Interviewer: The target is an S-protein homolog from Solanaceae, or possibly one domain of it: MKTVFSILLVLSCLFLQQRNAISKTHVHVVDGLASNNPPLKLHCASGDNELGWHYPKPGDDFNFSFTPSEVVTTIFFCHFWWGAKDSAFEVYNTDGNCGKDNSQICYWLVKEDGFYFAHDHESPPASAYVKKSGW

The starting minibinder is: YREEAEREFREMTEGIKEEFREKLKNISSDDKESKRALVSDAMDIFRRKLREEYRRSADEGEDEEILEEYDERFFRFWRWAMRQL

Here is the predicted structure of the unmutated complex.
Amino acid sequence: MKTVFSILLVLSCLFLQQRNAISKTHVHVVDGLASNNPPLKLHCASGDNELGWHYPKPGDDFNFSFTPSEVVTTIFFCHFWWGAKDSAFEVYNTDGNCGKDNSQICYWLVKEDGFYFAHDHESPPASAYVKKSGW
Amino acid sequence: YREEAEREFREMTEGIKEEFREKLKNISSDDKESKRALVSDAMDIFRRKLREEYRRSADEGEDEEILEEYDERFFRFWRWAMRQL
């Protein structure tokens, strides 16, 4: 009798732990440039959400969060401008960057030679970043 | 002059859209990877054309408003492409 009751309590705790896994996803875009001359400019949006224009300085962390849908694909697209250069890509896609890894936190680091990505780290070390693209 | 440039840009945009629609017909509705690649490819083509137009405007006395106009065209095209899927 005691053993069955203890097993039910443990199973209940495990079940509750699984149900508490729902949380927000965080996406960070960090200005890793050495200088703000020329300045970095970016515009981010999803299908329904406008995140606006951002003008980070070296070291600034533009970030946003959302609750991922279980039924629709979520995509956040950013367009980066840096002097005469520009680049654009999905900083989050349910079926791609960040989302395909089932990550709750993702970082993009903007550098002079391109864009670096890390996931599942808060304040990722340099070794966690992987170059995804250039300018 | 500006009217002619706008007409040429609209014609170029419609050409990209038509090619996108034709390629999309050949992709299975459940093939998310091919659809993502098609959007990515179309966005790269459109972005390069925007960059060309922006550089010309920048050389002629550009300002932040011109940059914002071209960026707005980029996101408008992206949302159009997503609605096709």

Designer: Every structure and binding outcome here is computed, not measured.

Interviewer: Binder K32 forms a salt bridge with target D95, F75 rests on the target's strands around H43 and F77, and R79 bonds to target S46 and E50. Is K32→Y + F75→M + R79→E worth pursuing?

Designer: No, predicted binding is far worse. The variant cannot be placed reliably on the target, so I can't apportion blame.

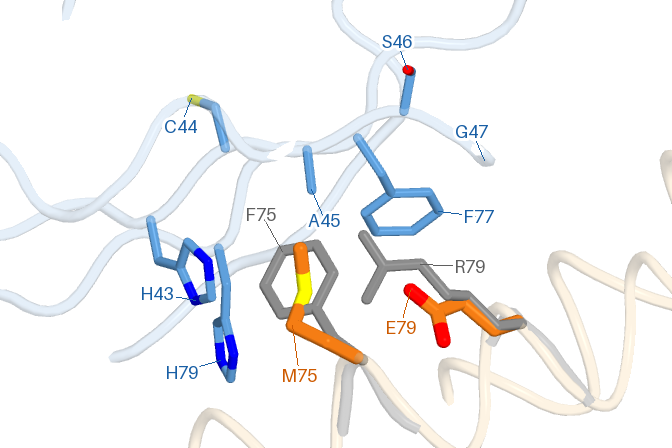
F75→M + R79→E overlaid on the starting pose near target H43, S46 and F77, with old side chains gray, new ones orange and target residues blue. In every panel, a dashed line is a polar contact in that particular model; some don't hold up in repeat predictions, and the text doesn't count them.

Interviewer: Suppose E64→W + W78→L + R79→N were introduced. E64 pairs with target K41, W78 covers target A45, S46, I75 and F77, and R79 holds target S46 and E50.

Designer: Binding would probably weaken greatly. Both salt bridges disappear, and leucine keeps only target F77. Any of these losses could contribute.

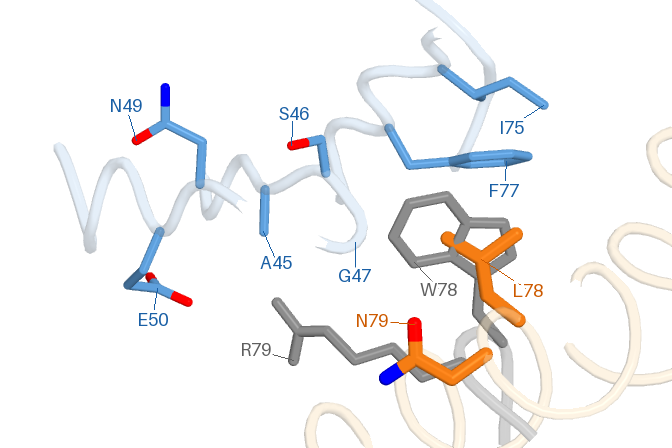
W78→L + R79→N near target S46, E50, I75 and F77.

Interviewer: R47, on helix 2, lies against target D86 and S87, bonding to D86's carboxylate and backbone. Is R47→V favourable?

Designer: No, it is predicted to be strongly unfavourable. Valine only grazes D86, and binder D71 loses target W81. Arginine's reach and charge probably anchor this side of the interface.

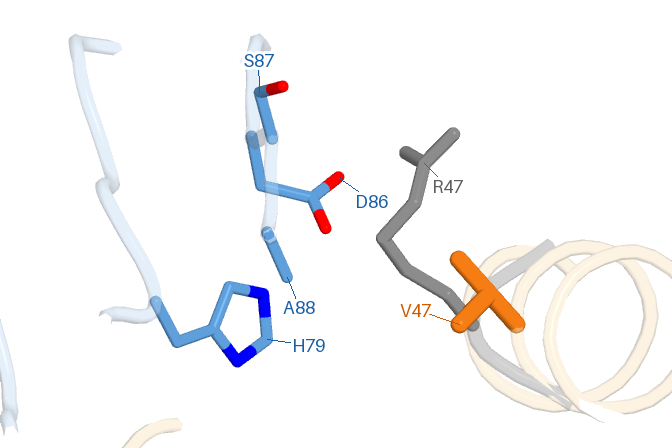
R47→V near target D86 and S87.

Interviewer: A42, on the same helix, has no lasting target contact. Is A42→R worth pursuing?

Designer: Not for binding; the prediction is essentially unchanged. Arginine finds no steady partner either.

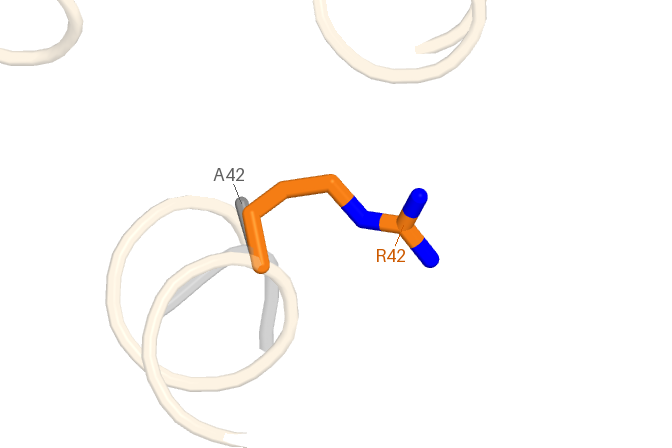
A42→R, with no target residue close enough to draw.

Interviewer: F75, on helix 3, touches target H43, A45, F77, C78 and H79. What would F75→I do?

Designer: It would probably weaken binding. Isoleucine loses C78 and H79, suggesting that a branched chain covers these strands less well than a flat ring.

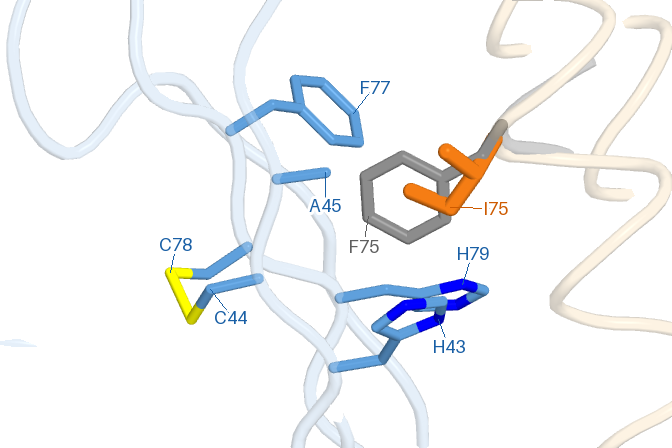
F75→I near target H43, A45, F77 and H79.

Interviewer: Neighbouring F74 sits against target F77, H79 and A88. Is F74→W favourable?

Designer: No, unfavourable in the prediction. Tryptophan keeps those partners, but binder R47 loses its packing against target D86 and S87. The extra bulk may shift the fit.

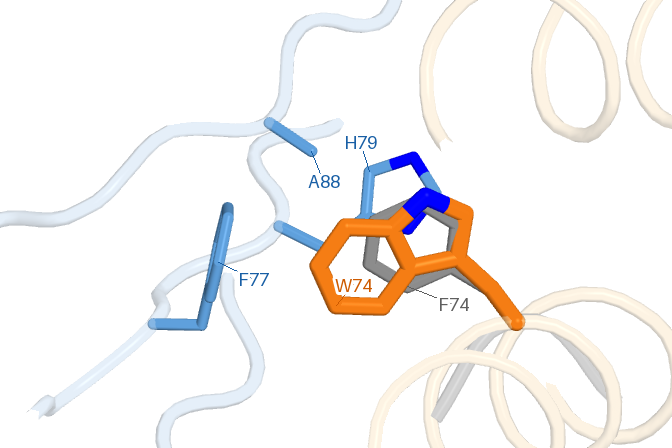
F74→W near target F77, H79 and A88.

Interviewer: Is L67→M + F74→L + R79→K worth pursuing? L67 touches target W53 and W81, F74 meets target F77, H79 and A88, and R79 bonds to target S46 and E50.

Designer: Yes, it is predicted to bind better and becomes the incumbent. Methionine keeps W81, leucine keeps F77 and H79, and lysine merely brushes S46. Elsewhere, binder K32, R36 and M43 settle against target D95, G96 and F77, respectively. The binder may be seated better, but no single edit can take the credit.

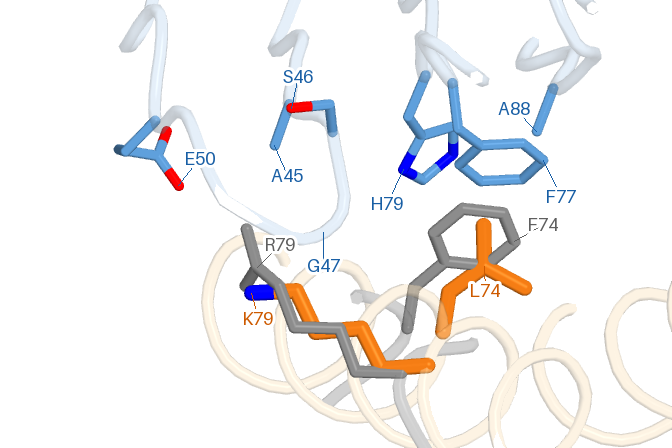
F74→L + R79→K near target S46, E50, F77 and H79.

Interviewer: In this incumbent, F75 spans target H43, C44, A45, F77 and H79. Suppose we introduce F75→W?

Designer: Predicted binding falls sharply. Tryptophan adds a hydrogen bond to H43 but loses H79. That hardly explains so large a drop; perhaps the bigger ring fits poorly.

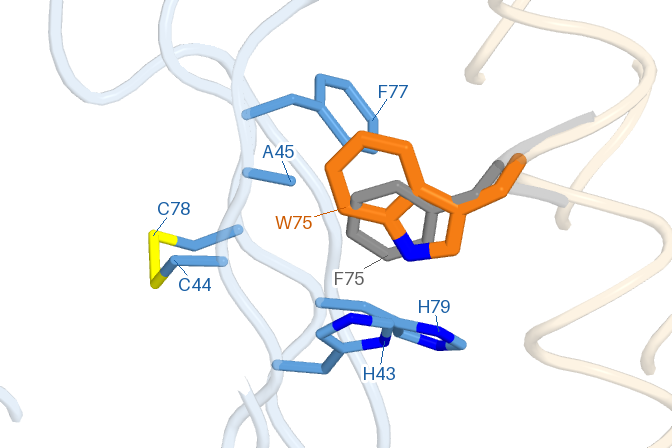
F75→W near target H43, A45, F77 and H79.

Interviewer: Is F75→N favourable on that same patch?

Designer: No, the model finds it unfavourable. Asparagine only skims target H43, A45 and F77, and binder K32 loses its salt bridge. A small polar group probably cannot replace the ring's broad nonpolar face.

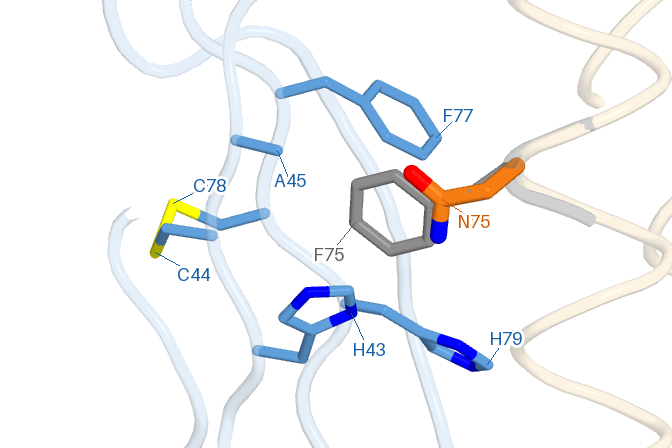
F75→N near target H43, A45 and F77.

Interviewer: M82, late in helix 3, makes glancing contact with target I75 and E90. Is M82→R worth pursuing?

Designer: Yes, predicted binding improves, and this is the new incumbent. Arginine lies against I75 and forms a salt bridge with E90, which also gains a hydrogen bond from binder W78. A long chain with a positive tip seems to suit this pairing of nonpolar and acidic residues.

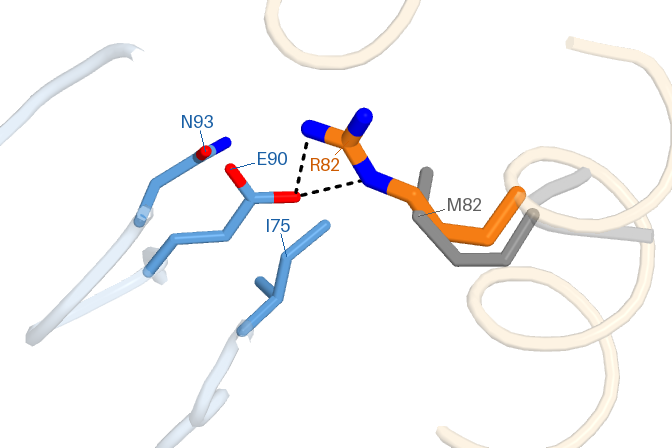
M82→R near target I75 and E90.

Interviewer: Besides that bond to E90, W78 contacts target S46, I75 and F77. What would W78→L do alone?

Designer: Binding would probably weaken. Only the F77 contact survives, and binder R82 loses its salt bridge. Leucine lacks the indole's breadth and hydrogen-bond donor, and both probably matter.

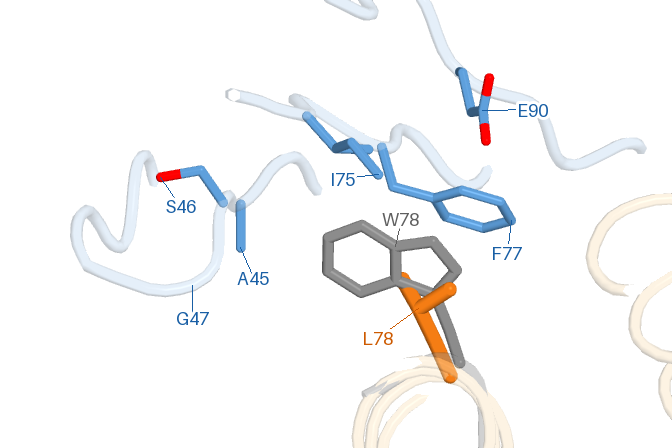
W78→L near target S46, I75, F77 and E90.

Interviewer: S40, on helix 2, has no consistent target contact. Is S40→Q favourable?

Designer: It is predicted to be neutral. Glutamine reaches the backbone of target A88 and touches target F89, but new contacts need not bring a net gain. The incumbent keeps serine.

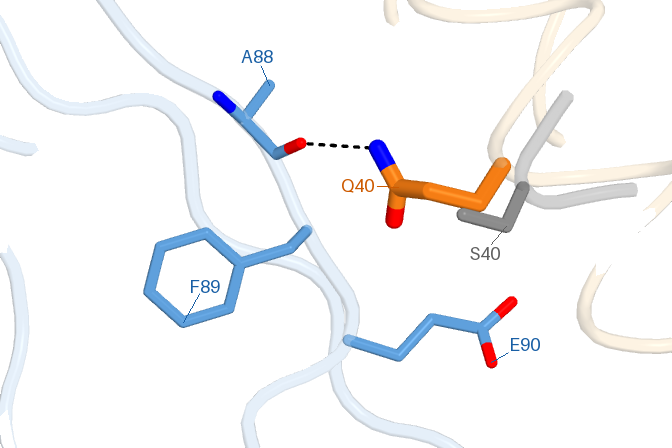
S40→Q near target A88 and F89.

Interviewer: N26, on helix 1, also lacks a steady target partner. Is N26→K worth pursuing?

Designer: Not for binding, which is computed to stay about the same. Lysine doesn't engage the target either.

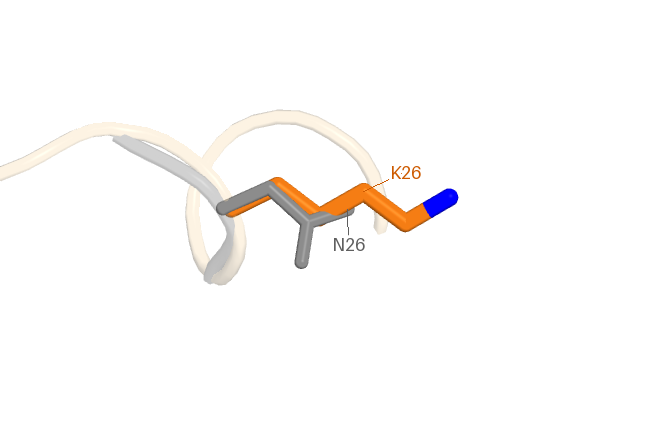
N26→K, with no target residue close enough to draw.

Interviewer: R51, on helix 2, bonds to the backbone of target A84, touches target K85 and pairs with target D86. Suppose R51→E were introduced?

Designer: Probably little change at all, so arginine stays. Glutamate puts a negative charge near D86, and binder R47 loses its backbone hydrogen bond there. The contacts don't explain this tolerance.

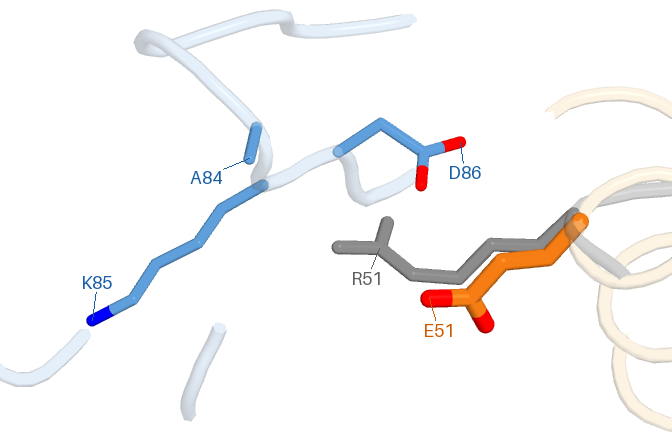
R51→E near target A84, K85 and D86.

Interviewer: R36, also on helix 2, bonds to the backbone of target D95, touches target G96 and sits near target K100. Is R36→N favourable?

Designer: Yes, favourable by prediction, and it becomes the incumbent. Asparagine keeps the backbone bond and adds a hydrogen bond to target N93. That bond may help, as may removing a positive charge beside K100.

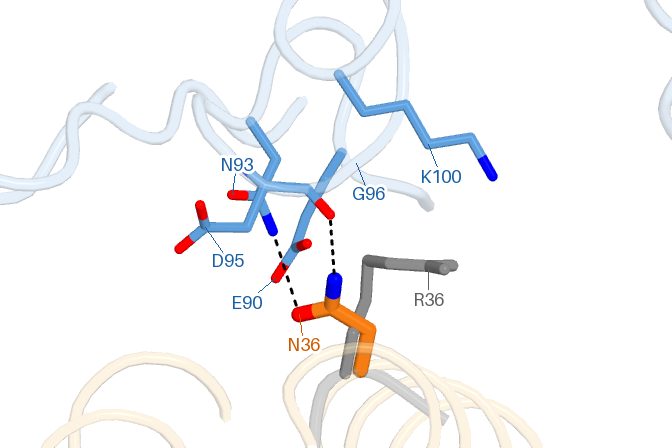
R36→N near target N93, D95 and K100.

Interviewer: L85, at the binder's tail, makes no sustained target contact. Is L85→A worth pursuing?

Designer: Not for binding; the prediction hardly moves, so leucine stays. Alanine is equally unengaged, and binder K32 loses its salt bridge to target D95 at no evident cost.

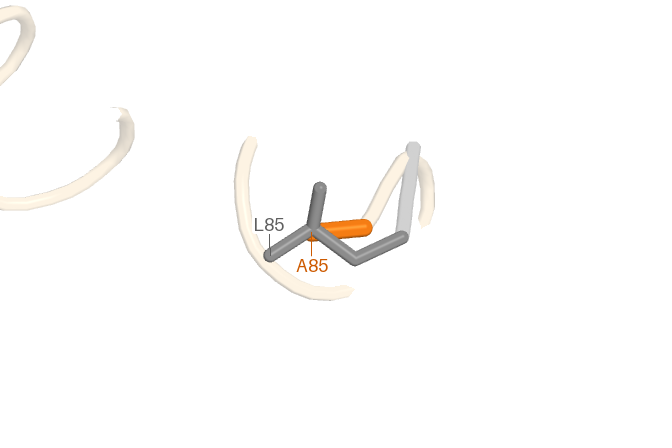
L85→A, with no target residue close enough to draw.

Interviewer: L74 lies against target F77 and H79. What would L74→F do?

Designer: It would probably weaken binding, even though phenylalanine regains target A88. This isolates leucine's advantage in the incumbent. Given the earlier tryptophan result, large rings may be too bulky here.

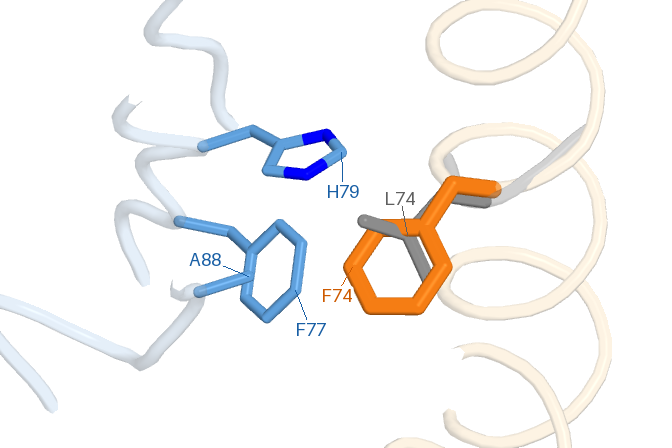
L74→F near target F77, H79 and A88.

Interviewer: Which design comes out best overall?

Designer: The one carrying R36→N + L67→M + F74→L + R79→K + M82→R. It has a confidently modelled interface and is predicted to bind far better than the start: YREEAEREFREMTEGIKEEFREKLKNISSDDKESKNALVSDAMDIFRRKLREEYRRSADEGEDEEIMEEYDERLFRFWKWARRQL

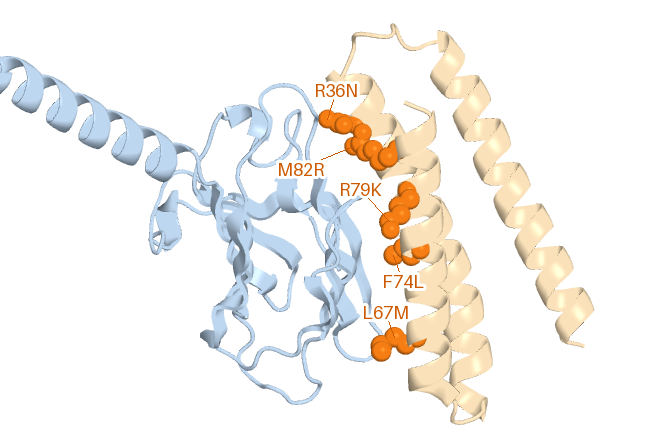
The final complex, with the target pale blue, the binder pale orange and side chains that differ from the start as orange spheres.

Interviewer: What does this target want from a binder?

Designer: The predictions favor a closely fitted nonpolar core on helix 3, against the target's strands around F77 and H79. That means leucine at binder position 74, phenylalanine at 75 and tryptophan at 78. Binder D71 also hydrogen-bonds to target H43 and H79, though no variant tests it.

Around that core, they favor arginine at 47 for target D86, arginine at 82 for target I75 and E90, and neutral asparagine at 36 for target N93 and the D95 backbone. The edits at binder positions 26, 40, 42, 51 and 85 make little difference.

They argue against large rings at 74, a bulkier, branched or small polar residue at 75, and shorter nonpolar replacements for R47 or W78.